The starting design was a 68-residue minibinder with three helices, modelled against hemerythrin from Protostomia.

Target sequence: MGFPIPDPYCWDTSFRTFYTIIDDEHKTLFNGIFLLTKKDDTDGLNELRRCTGKHFLNEENLMLASQYAGYDEHKAAHTEFIRRLDSWDGDLTYAKKWLVDHIKTIDFKYRGKI

Starting binder: QSLEEQLEAVALEMELILAGFDLENDDKHGADPNAKARLKKEDPALYAKFQRLLRRFRRLFRRWEAQQ

All structures and effects described here came from computational prediction, and none was confirmed by experiment.

Binder helix 1 lay along the target stretch from R16 to D23, which includes the loop aromatics F18 and Y19. Helix 3 met the same aromatics and the target's C-terminal tail, R111 to I114. Helix 2 and the loop before it rested near target E60 to Q67. Each design was made from the best one so far, called the template.

## Design 1: position 18

Replacing L with V at position 18 was predicted to improve binding. In helix 1, the leucine had touched target L62 and A65, whereas valine sat against N61 and L62. Binder D32 also gained a backbone hydrogen bond to target N61, so the smaller side chain may have let the neighbouring loop settle closer. This design became the template.

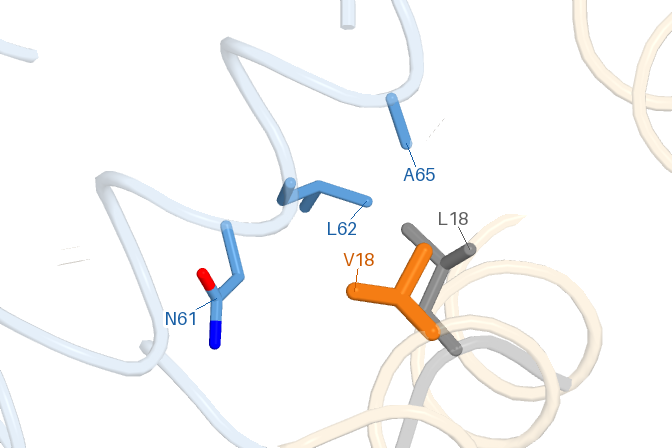
L to V at position 18, with the old side chain in gray, the new one in orange, and target N61, L62 and A65 in blue. The close-ups each come from a single predicted structure, whose polar contacts are dashed; some don't hold up in repeat predictions, and the text doesn't count them.

## Design 2: positions 15, 18 and 50

Combining E to D at position 15, V to I at position 18 and F to Y at position 50 gave a far poorer predicted binder. Binder E15 had hydrogen-bonded to the backbone of target T20, I21 and I22, at the start of a helix, where exposed amides typically welcome a carboxylate. Aspartate, one carbon shorter, only leaned on target I21. The isoleucine grazed target L62, and the tyrosine gave up the phenylalanine's contacts with target L62, A65 and S66. Any of these losses could have contributed.

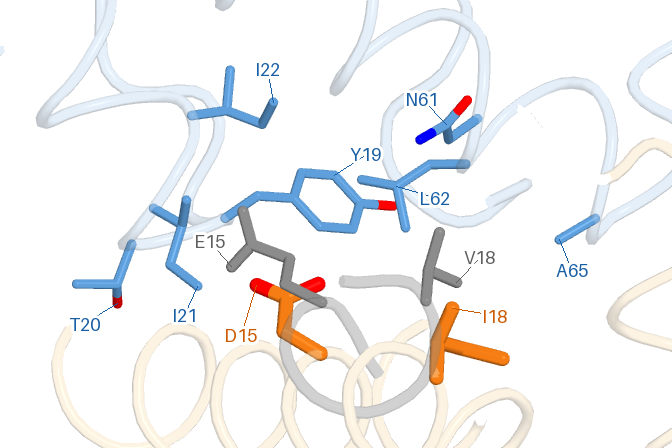
E to D at position 15 and V to I at position 18, with target Y19 to I22, N61, L62 and A65.

## Design 3: position 8

E to Q at position 8 left predicted affinity about the same, and the template was kept. Glutamine lost the salt bridge to target R16 but retained the contact with F18 and the backbone hydrogen bond to T20. It also removed a negative charge near target D23, which may have offset the loss.

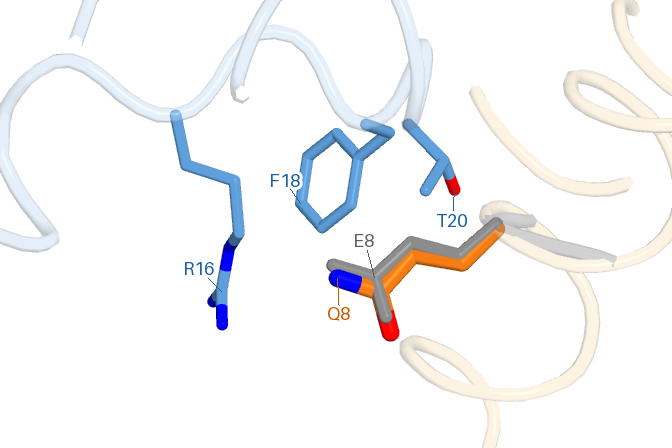
E to Q at position 8, beside target R16, F18 and T20.

## Design 4: position 61

F to Y at position 61 was predicted to be harmless, but brought no gain and was not adopted. This helix 3 ring still lay against target F18, R111 and G112, and the new hydroxyl added a hydrogen bond to R111. That bond may have been worth little more than the bonds to water it displaced.

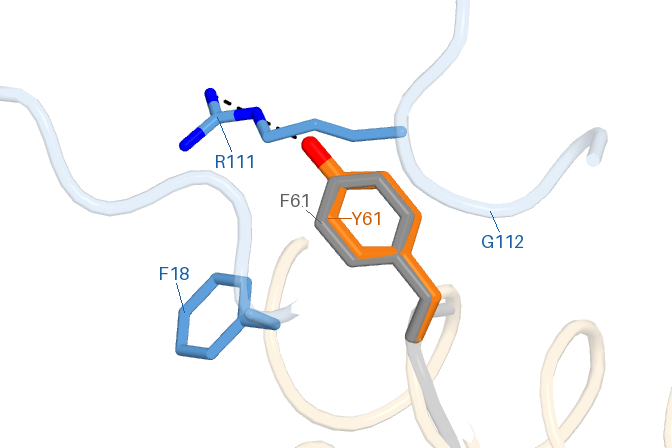
F to Y at position 61, among target F18, R111 and G112.

## Design 5: position 8

With E to D at position 8, predicted affinity decreased. Aspartate kept the backbone hydrogen bond to target T20 but lost both R16 and F18, although binder E4 took over a salt bridge to R16. Since glutamine had been tolerated without that bridge, the likelier problem was a side chain too short to reach target F18.

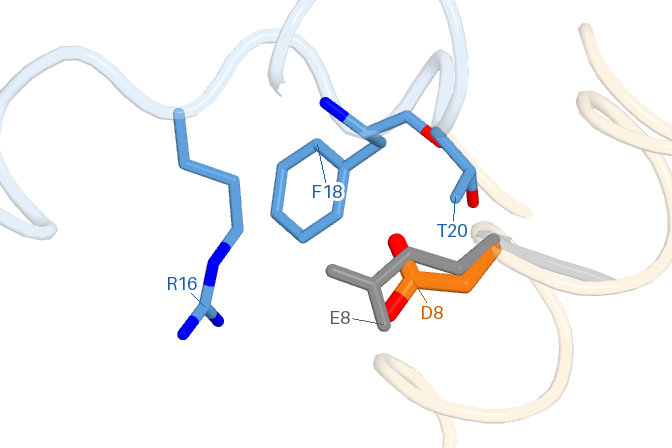
E to D at position 8, with target R16, F18 and T20.

## Design 6: positions 15, 24 and 27

E to W at position 15, E to W at position 24 and D to Y at position 27 were together predicted to impair binding severely. Binder W15 reached target I21, N58 and L62 but made none of the glutamate's hydrogen bonds, and binder E8 and L12 lost their hold on target T20. The other two positions went from marginal contact to nothing steady. Position 15 was therefore the main suspect, though it was not changed alone.

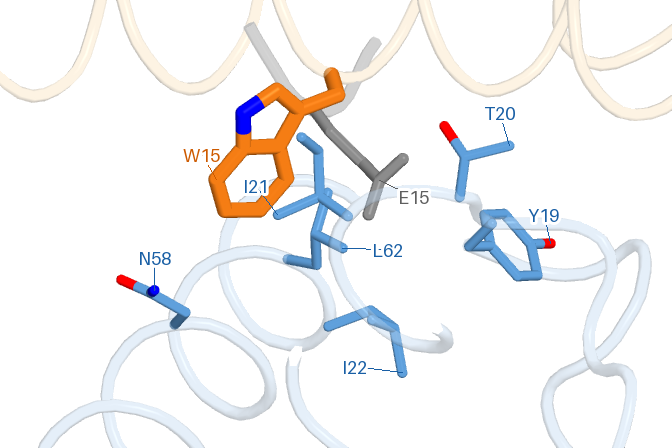
E to W at position 15, with target Y19 to I22, N58 and L62.

## Design 7: position 61

F to Q at position 61 made a much poorer predicted binder. Glutamine touched only target G112, leaving F18 and R111, and new contacts from binder L54 and R58 to the target's tail did not compensate. Given that tyrosine had been accepted, this site appeared to need a broad aromatic face.

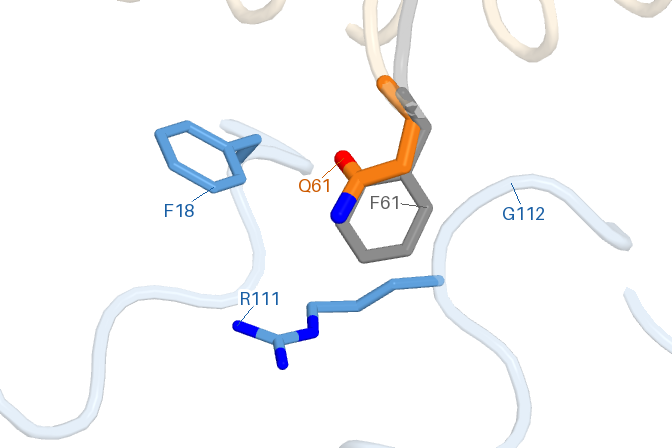
F to Q at position 61, near target F18, R111 and G112.

## Design 8: positions 12, 33 and 58

The set of L to V at position 12, P to E at position 33 and R to V at position 58 was expected to hurt binding. Binder V12 still met target T20 and I21, and the other two positions had been only lightly engaged. The clearer losses came nearby: binder A31 left target E60, and binder D32 and K36 lost their hydrogen bonds to target N61 and Q67. Removing the proline may have loosened the loop, but its effect was not isolated.

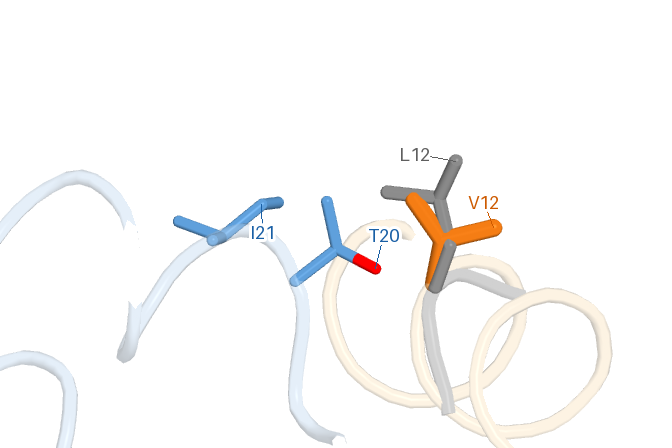
L to V at position 12, next to target T20 and I21.

## Design 9: position 31

Predicted affinity was essentially unchanged by A to P at position 31. In the binder loop, alanine had touched target E60, and proline extended that contact to L57 and L64. The contacts did not explain why the wider footprint brought no benefit, and the template kept alanine.

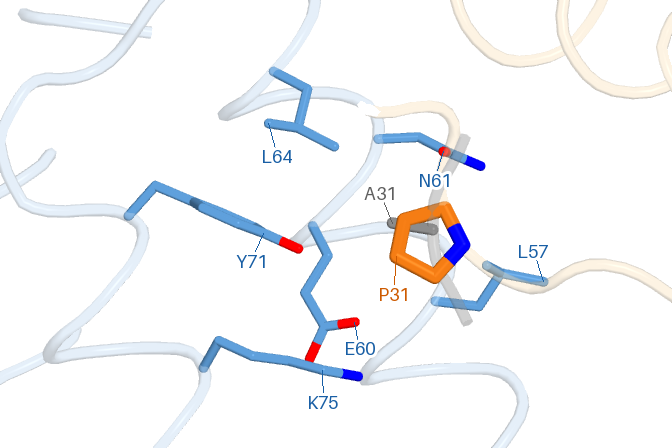
A to P at position 31, with target residues including L57, E60, N61 and L64.

## Design 10: position 51

Q to E at position 51 was expected neither to help nor to hurt. The helix 3 glutamine had merely brushed target A65, and glutamate found no lasting partner. The hydrogen bond from binder D32 to target N61 also disappeared, suggesting that this bond alone did not account for the gain in design 1. The template stayed as it was.

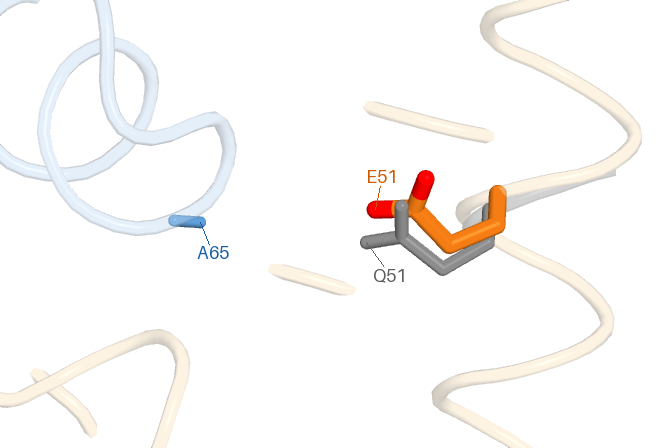
Q to E at position 51, with target A65.

## Design 11: positions 11, 12 and 18

After A to L at position 11, L to F at position 12 and V to S at position 18, predicted affinity decreased sharply. In the template, these residues had rested on target Y19, on T20 and I21, and on N61 and L62, respectively. The new binder could not be placed reliably, so there were no contacts to compare. Crowding by the two larger side chains and loss of hydrophobic contact with serine were both plausible causes.

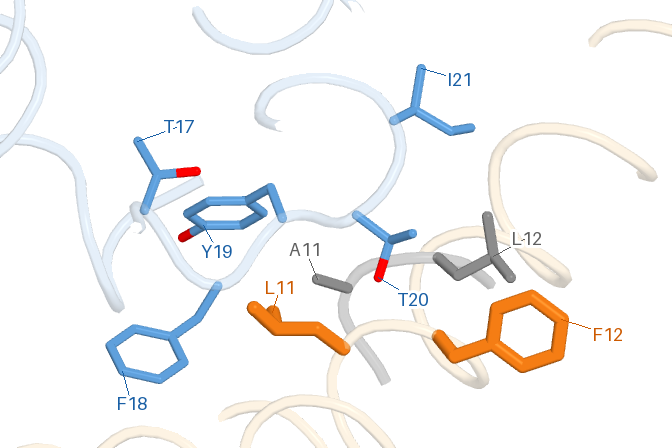
A to L at position 11 and L to F at position 12, with target T17 to I21.

## Design 12: positions 18, 36 and 57

V to L at position 18, K to F at position 36 and F to Y at position 57 were jointly predicted to be very harmful. Binder F36 stayed against target A65 and Q67 and reached L64, but lacked lysine's hydrogen bond to Q67. Binder Y57 kept target Y19 and G112 but lost F18. The leucine undid the helpful replacement from design 1 and probably contributed, although the individual shares could not be separated.

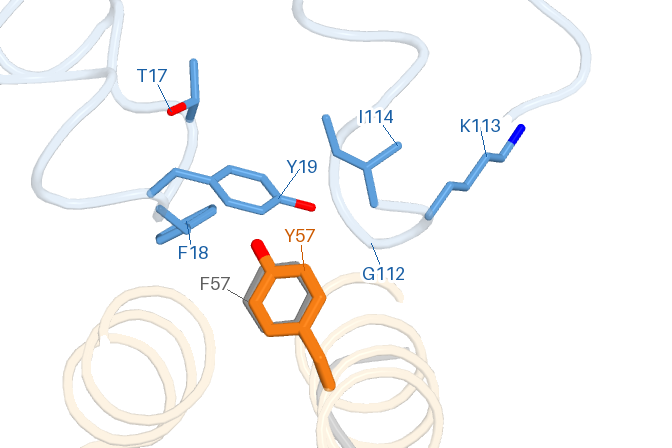
F to Y at position 57, with target T17 to Y19 and G112 to I114.

## Design 13: positions 4, 15 and 24

E to D at position 4, E to R at position 15 and E to L at position 24 produced a far poorer predicted binder. Binder D4 gained a salt bridge to target R16, while binder L24 had no steady contact. The arginine abandoned target Y19 to I22 and lay against L62 instead. As a hydrogen bond donor, it probably could not stand in for a carboxylate facing backbone amides.

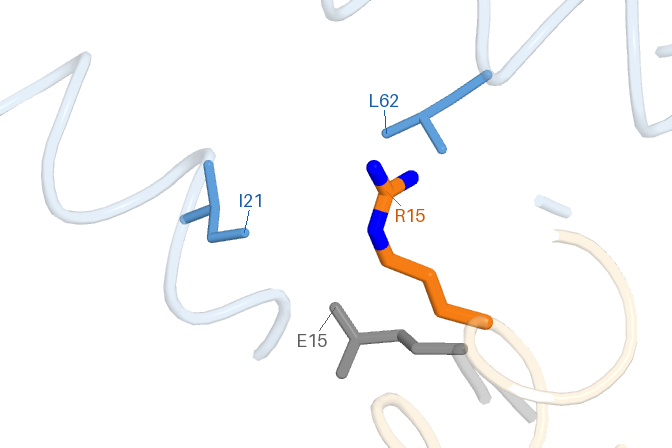
E to R at position 15, with the old binder laid onto the new pose and target I21 and L62 drawn.

## Design 14: position 4

E to N at position 4 was predicted to be harmless, with no advantage over the template. Near the start of helix 1, asparagine touched target F18 as glutamate had, so the charge seemed dispensable. Binder E8 lost its backbone hydrogen bond to target T20 at no evident cost.

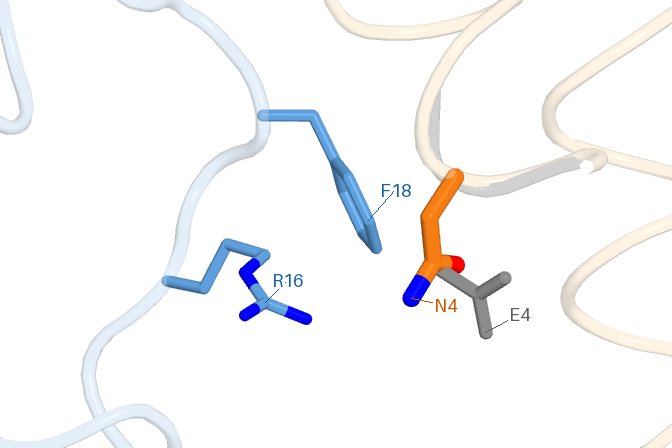
E to N at position 4, beside target R16 and F18.

## Design 15: position 16

L to R at position 16 made no appreciable difference to predicted binding and was not carried forward. The leucine had touched target I21, whereas arginine made no stable contact. Binder L12 and E15 also covered that isoleucine, which may have made the leucine redundant.

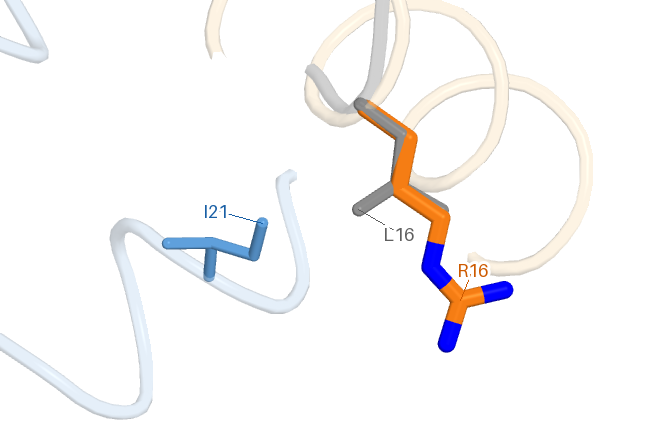
L to R at position 16, with target I21.

## Design 16: positions 7, 36 and 57

L to A at position 7, K to H at position 36 and F to H at position 57 together gave a better predicted binder, which became the template. Binder A7 still touched target F18, and binder H36 preserved the contacts with target A65 and Q67, including the hydrogen bond. Binder H57 stayed against target F18 and Y19 and added a hydrogen bond to Y19, while binder R58 took over the contact with target G112. Histidine's compact, polar ring may have suited both sites, but no single replacement could be credited.

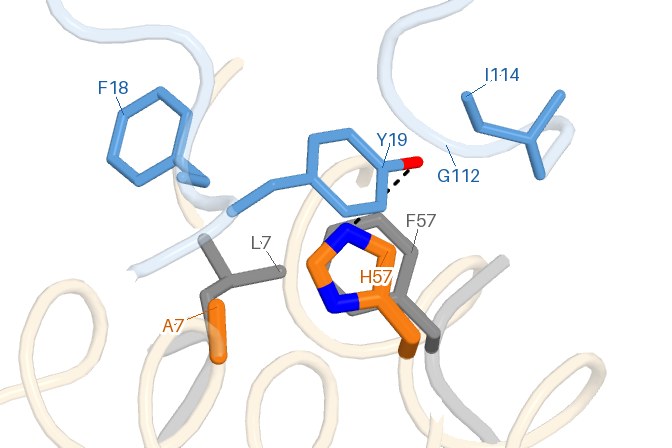
F to H at position 57 and L to A at position 7, with target F18, Y19, G112 and I114.

## Design 17: position 61

F to D at position 61 was predicted to impair binding greatly. Phenylalanine had covered target F18, R111 and G112, and with aspartate no dependable binding arrangement emerged. A small, charged side chain was presumably a poor substitute for the ring, even with a target arginine nearby.

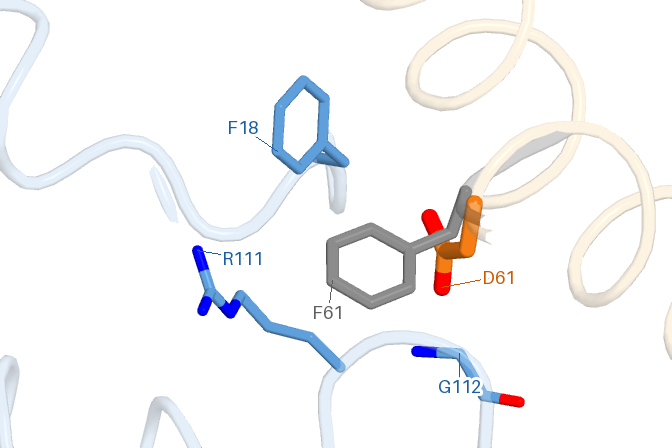
F to D at position 61, with the variant laid onto the template's pose beside target F18, R111 and G112.

## The best design and what the target favored

Design 16 was the best overall and a far better predicted binder than the start. It carried L to A at position 7, L to V at position 18, K to H at position 36 and F to H at position 57, and its interface was modelled with confidence.

Final binder: QSLEEQAEAVALEMELIVAGFDLENDDKHGADPNAHARLKKEDPALYAKFQRLLRRHRRLFRRWEAQQ

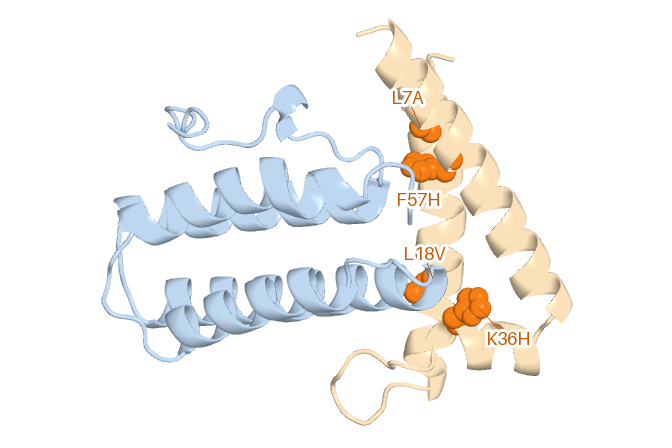
The final complex, with the target in pale blue, the binder in pale orange and the side chains that differ from the start as orange spheres.

The predictions favored a binder that surrounded target F18 and Y19. The clearest requirement was an aromatic ring, F or Y, at binder position 61, followed by a side chain as long as E or Q at position 8. They also favored glutamate at position 15, bonded to the backbone of target T20 to I22. Every design that replaced it fared far worse, though each carried other changes.

At binder position 18, valine was preferred to leucine against target N61 and L62. With support only from combined replacements, the predictions favored a hydrogen-bonding residue at position 36 facing target Q67, and a ring at position 57 that met both target aromatics. Binder positions 4, 16, 31 and 51 tolerated the single replacements tried. The changes to avoid were Q or D at position 61, shortening position 8, giving up the glutamate at position 15 and, more tentatively, adding bulk at positions 11 and 12.